Student: The target is 2-amino-4-hydroxy-6-hydroxymethyldihydropteridine pyrophosphokinase from Gammaproteobacteria: MTRAFIGLGSNQGDSHELLDRALAELAELPRSVLVRCSPRYWTAPVGDADQPEFLNAVAELDTALEPLELLGRMQRIENDLGRARDPDRRWGPRTIDLDLLLFGHAVIRHADLVVPHPRMARRAFVLKPLADLVPRLEVPGLARVVELLDALDAGGVRCAQPDASEKGA

The starting design is a 75-residue minibinder: SERERSEREMREAAEEYEGRFEELRERGGVSNEEIQALRWEYKRELRRIYAEMPSEEGDRIWDAAENFLHSWRPR

Predicted complex (target, then binder):
């Protein structure tokens, strides 16, 4: 089993529901165990305030899948959750982004996959939830998660607290 | 420089893929599968180019591409 970290993001449709469904699909992956998920965070879209805020989280997965097979299954989850779910409606704005951030200690530079994710060290909306799970984890070729986070301006990343719409709402 | 070349390649990819998205919109009757396949192709191309020579300008180009993808609609 290898520890993998997967970034989740959604800014269209019911973002909490989409994250919930993505986590359920990740938990059903073969030869894998969804260990936990970070708190969720709202973040503003970069440079354009005309879009909804993103809801971001990080999932920790223990997996015996190979990295490219895991990536392919993540892409399938994105495709399935991006479909219109109301037969009386055209395609609606439902998107979920899943990004493979880390795969154990691996450094992967493949045409279809780069790990560690090449932008994770520049994204507070990735590093903040990742630090909630593994603050002292060394990102291969870089630094500890908290050190990477401290180097960024995390303004605009705010906790979305799960009691807002996840249960009893 | 290699950085400038990488950044130019990212801008060229953005122009190409935005044009392909516009072609889908003009055509009409676009399936979800077609949209998602093009989104994946574009994101994969940006990741490949960016990883060769990461830069702050590359970050801006990538962020603009993500904004485009999240705002684009078939109509």

What is the site like?

Tutor: The binder's second and third helices cover a mixed surface. The target offers acids such as E78, D97 and D112, nonpolar spots such as F54 and V114, and a loop carrying P118, R119, R122 and R123. The structures and binding effects here are a prediction model's plausible guesses, not measurements.

Student: What do the binder swaps D59Y and H70S do?

Tutor: They are predicted to diminish binding sharply. In helix 3, D59 pairs with target R119 and R122, while H70 touches target N11 and F54 and hydrogen-bonds to Q12 and D97. Losing the charge or the ring could matter, but the new design cannot be placed reliably, so its contacts are unknown.

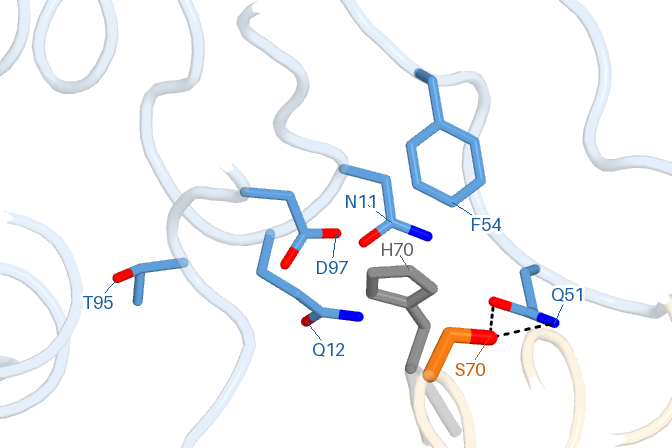
H70S near target N11, Q12, F54 and D97, with the old side chain gray, the new one orange and target residues blue. Only one of the repeated predictions is pictured each time, with dashes for its possible hydrogen bonds; a bond that most other predictions lack is treated as absent in the text.

Student: And N32H with S71A?

Tutor: This pair is predicted to boost binding and becomes the incumbent. In helix 2, N32 only rests against target R83. Histidine keeps that contact, reaches G82 and hydrogen-bonds to the side chain and backbone of target N79. A71 largely gives up serine's contact with target Q51. The ring's extra reach is a plausible cause, though neither swap is tested alone.

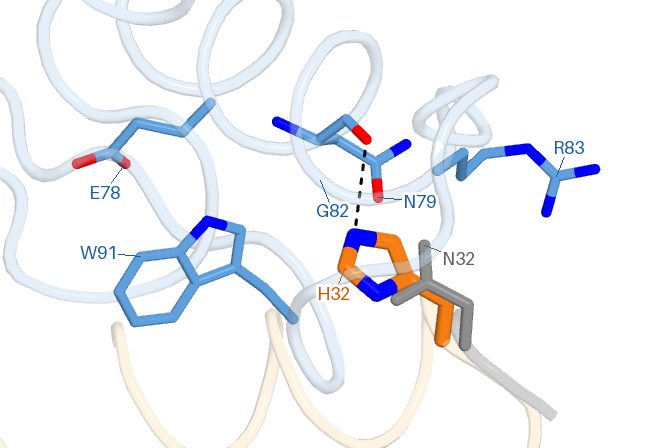
N32H beside target N79, G82 and R83.

Student: How about Y50E and W62Y?

Tutor: Binding is predicted to diminish greatly. Y50 lies against target P118 and R119, and W62 against those and H117. E50 forms a salt bridge with R119 and Y62 still touches it, but both leave P118. One new charge pair apparently cannot replace that combined cover.

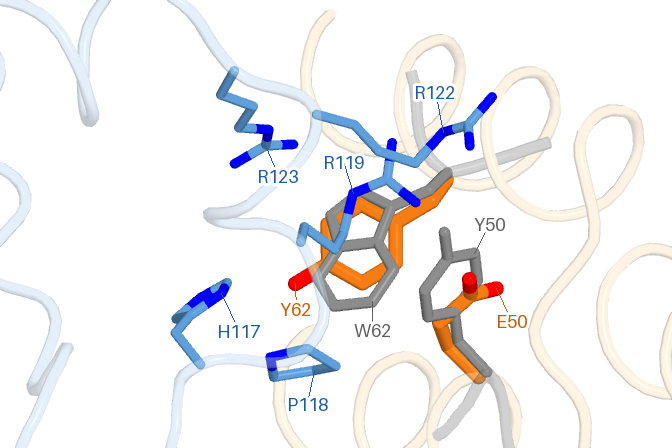
Y50E and W62Y by target H117, P118 and R119.

Student: What happens with R44A and E66H?

Tutor: They are predicted to diminish binding. R44 contacts target A111 and pairs with D112, both of which alanine hardly reaches. H66 trades a salt bridge to target R123 for contact with F54. Either loss could contribute.

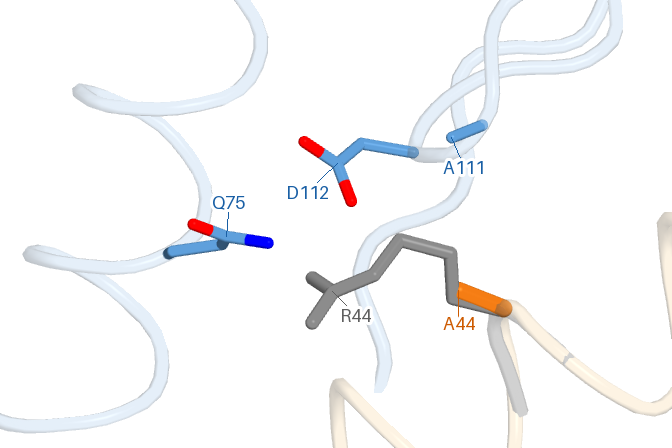
R44A opposite target A111 and D112.

Student: Q36R with D63E?

Tutor: That design is predicted to diminish binding steeply, and its placement is uncertain. Q36 skims target E78 and N79, while D63 touches target V46 and pairs with R119. Both replacements are longer and might fit poorly, but no dependable contacts confirm that.

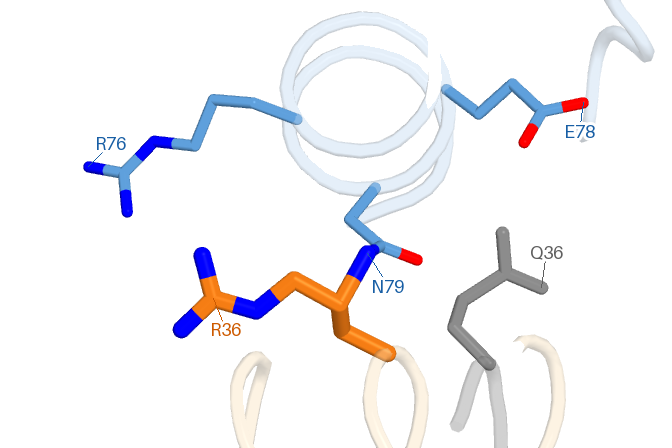
Q36R near target R76, E78 and N79.

Student: What about H32L and Q36N?

Tutor: Predicted binding is essentially unchanged, so the incumbent stays. Leucine keeps contact with target G82 and R83 but cannot make histidine's hydrogen bonds to N79. N36 gains one to that same target residue, which may compensate.

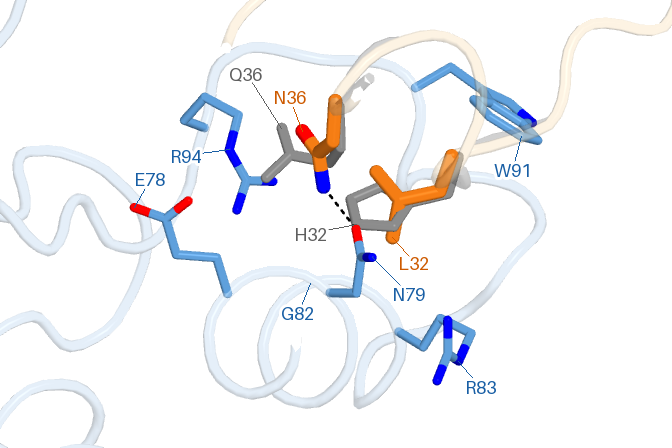
H32L and Q36N around target N79, G82 and R83.

Student: And Q36M with R47Q?

Tutor: These are predicted to boost binding, and both carry forward. Methionine's flexible, nonpolar chain settles against target E78 and N79, which glutamine only brushes. Q47 keeps arginine's contacts with target V114 and P118 but loses its salt bridge to D99 and hydrogen bond to H117. Closer packing at 36 may outweigh those losses, though the pair cannot be separated.

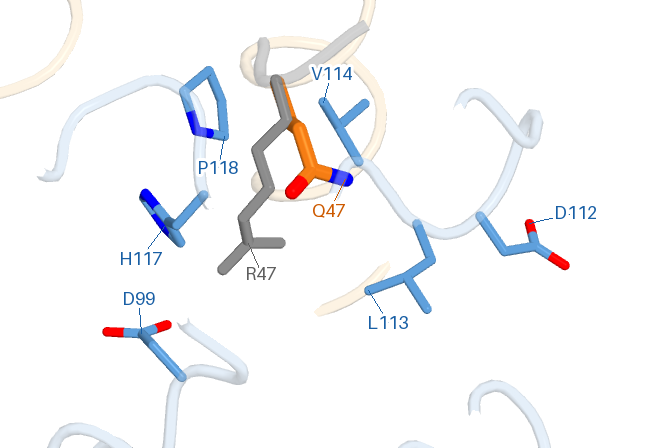
R47Q among target D99, V114, H117 and P118.

Student: How do M36T and R39Y fare?

Tutor: They are predicted to diminish binding severely, with no trustworthy model of the complex. Threonine is probably too short to match methionine against target E78 and N79, and tyrosine lacks the charge that pairs R39 with target D97.

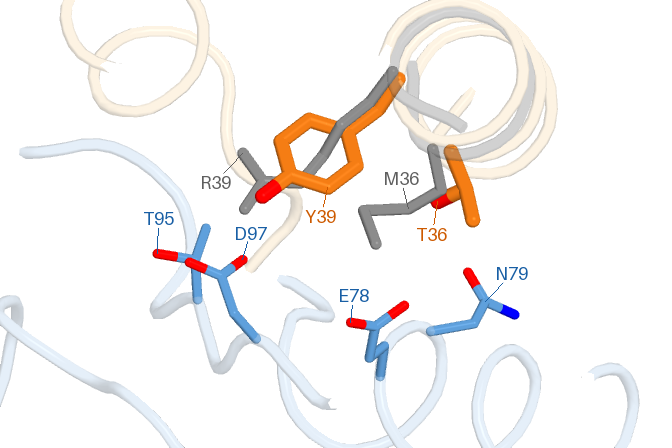
M36T and R39Y, laid onto the earlier design's pose, near target E78, N79 and D97.

Student: E33M and R44Q?

Tutor: Here binding is predicted to diminish markedly. E33 pairs with target R83, whereas methionine finds no lasting partner. Q44 replaces the salt bridge to target D112 with a hydrogen bond to its backbone. Losing two charge pairs together may be the cost.

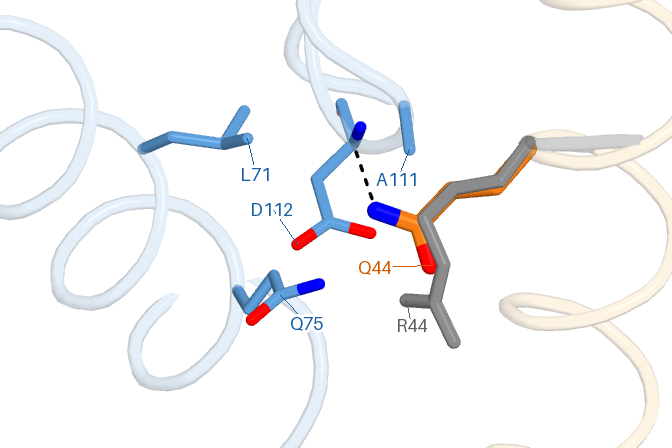
R44Q near target Q75 and D112.

Student: What of R44Y with R73H?

Tutor: The prediction is about level, and neither swap is kept. Tyrosine loses the salt bridge but stays against target D112 and hydrogen-bonds to Q75. In the binder's tail, H73 exchanges a hydrogen bond to target Q12 for contact with P93. So arginine at 44 seems replaceable when other contacts make up for it.

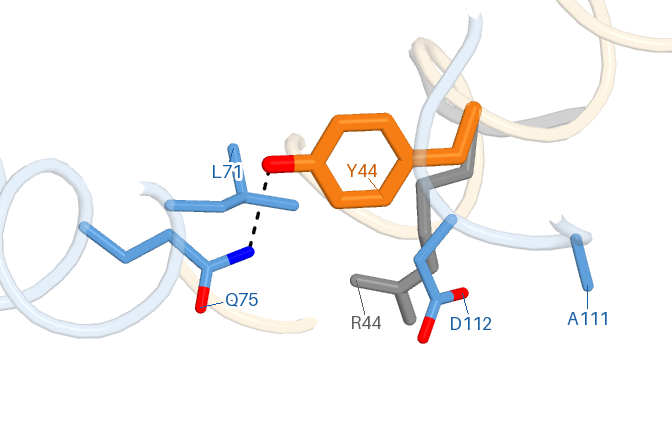
R44Y beside target Q75 and D112.

Student: And R44H with E66V?

Tutor: This combination is predicted to diminish binding. H44 touches target L71 and bonds to the backbone of D112 instead of pairing with its charge. V66 loses the bridge to target R123 and scarcely reaches F54. Binder H32 and W40 also lose hydrogen bonds to target N79 and E78, so the cost may be spread out.

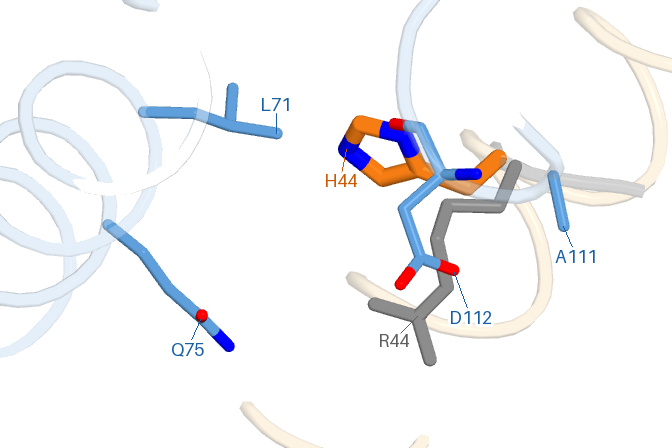
R44H near target L71 and D112.

Student: What do E2A and W62D do?

Tutor: They are predicted to boost binding, giving a new incumbent. Position 2, in helix 1, has no persistent target contact either way. D62 gives up tryptophan's contacts with target H117 and P118 but pairs with both R119 and R123. An acid suits those arginines and is the likelier cause, although it is not isolated. Meanwhile, binder Q47 leaves target V114 and bonds to H117, and binder E66 loses R123 and sits near the like-charged target D97.

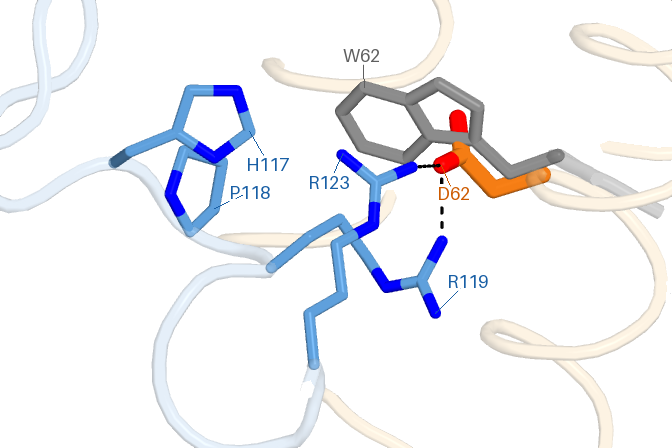
W62D beside target H117, P118, R119 and R123.

Student: R48S with L69I?

Tutor: A large effect is predicted: they diminish binding. Yet R48 only grazes target A111 and V114, serine still grazes V114, and neither residue at 69 holds a target contact. The contacts do not explain this, though serine and isoleucine generally favor helices less than the residues they replace.

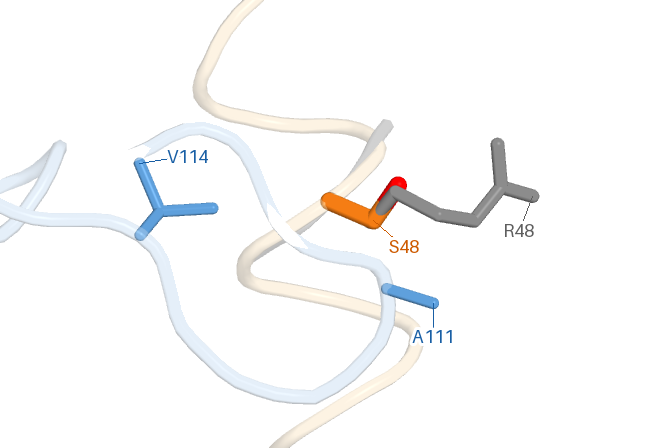
R48S near target A111 and V114.

Student: How about A51Q and E56S?

Tutor: They are predicted to diminish binding substantially. Q51 on the binder keeps alanine's contact with target V114 and adds R109, while serine loses the salt bridge from E56 to target R122. The missing charge may be responsible, or the larger residue at 51 may fit less well.

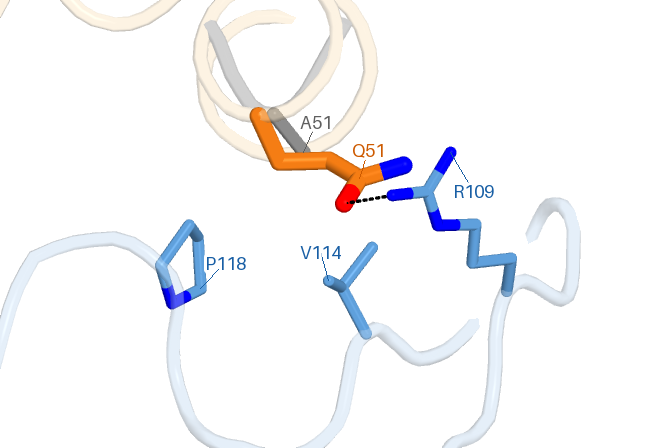
A51Q by target R109 and V114.

Student: Q47L with D59N?

Tutor: Binding is predicted to diminish drastically, and the binder's position becomes unclear. Q47 touches target P118 and hydrogen-bonds to H117, a bond leucine cannot make. Asparagine keeps the shape of D59 but not the charge that pairs with target R119 and R122. Either could matter.

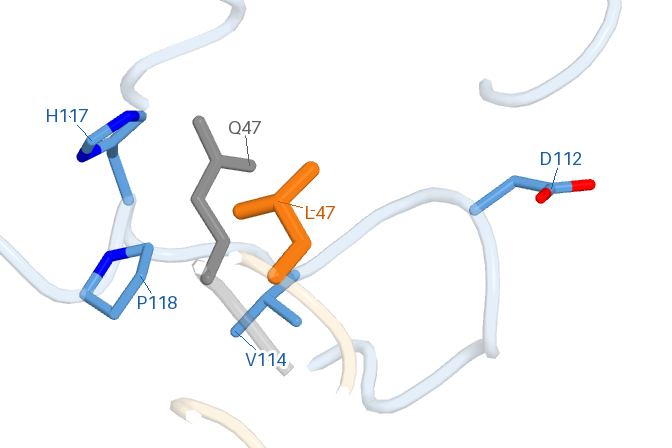
Q47L near target H117 and P118.

Student: And Y50Q with D59Y?

Tutor: These are predicted to diminish binding heavily. Glutamine retains little of tyrosine's contact with target P118 and R119. Y59 touches target R122 but forms neither salt bridge, and binder D63 shifts from R119 to R123. Every design replacing Y50 or D59 fares poorly, which suggests both matter, though each has a second swap.

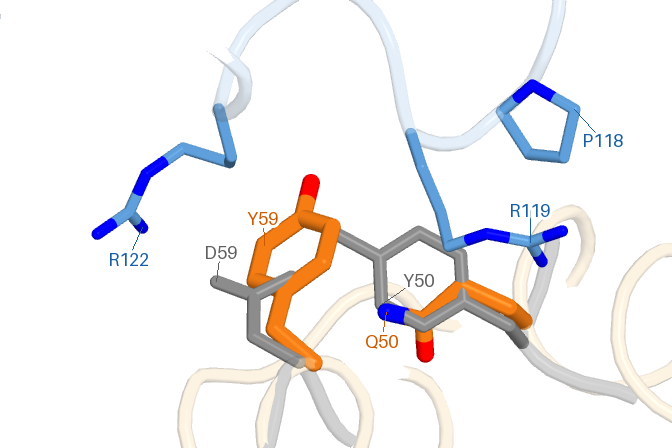
Y50Q and D59Y by target P118, R119 and R122.

Student: What about V30A and S31T?

Tutor: They are predicted to leave binding much as it is. These loop residues lose only a glancing contact with target W91, and binder R73 loses its hydrogen bond to target Q12. Those contacts appear to contribute little, and the incumbent stays.

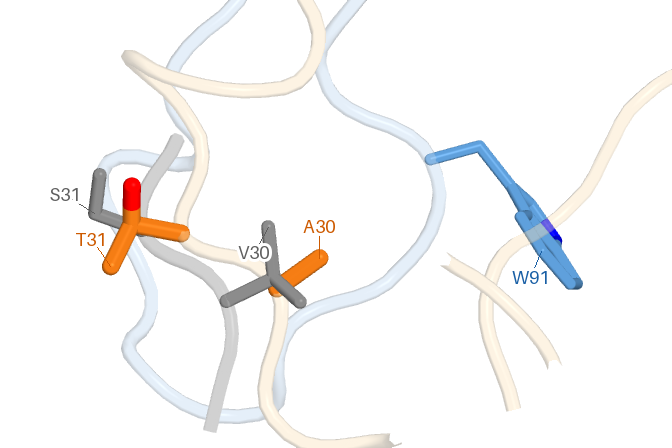
V30A and S31T near target W91.

Student: Which design is best overall?

Tutor: The one carrying E2A, N32H, Q36M, R47Q, W62D and S71A, predicted to bind far better than the start, with a confidently modelled interface: SARERSEREMREAAEEYEGRFEELRERGGVSHEEIMALRWEYKRELQRIYAEMPSEEGDRIDDAAENFLHAWRPR

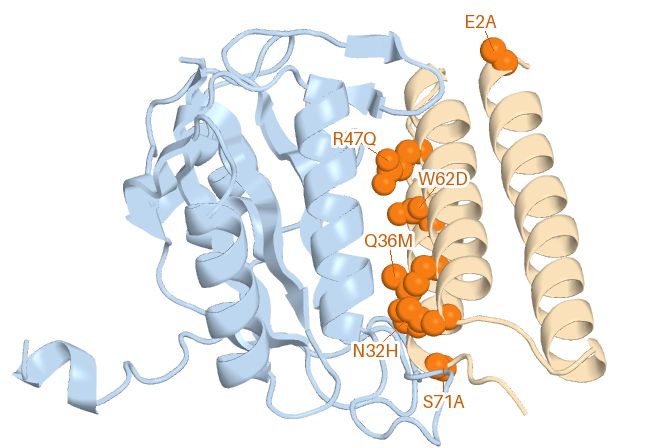
The final complex, with the target pale blue, the binder pale orange and side chains that differ from the start as orange spheres.

Student: So what does this target want from a binder?

Tutor: The predictions favor acids at binder positions 56, 59, 62 and 63, facing target R119, R122 and R123, with an aromatic ring at 50 over P118. Along helix 2, they favor histidine at 32 and methionine at 36 around target N79, an acid at 33 for R83, and glutamine at 47 for H117. Position 44 can be arginine or perhaps tyrosine, lying against target D112. Binder W40, K43, N67 and H70 also carry the modelled interface, but are untested or never changed alone.

The predictions argue against neutralizing those acids, removing the ring at 50, or assuming that residues with few contacts, such as R48 and L69, are free to change. Since every swap comes paired, these preferences remain inferences.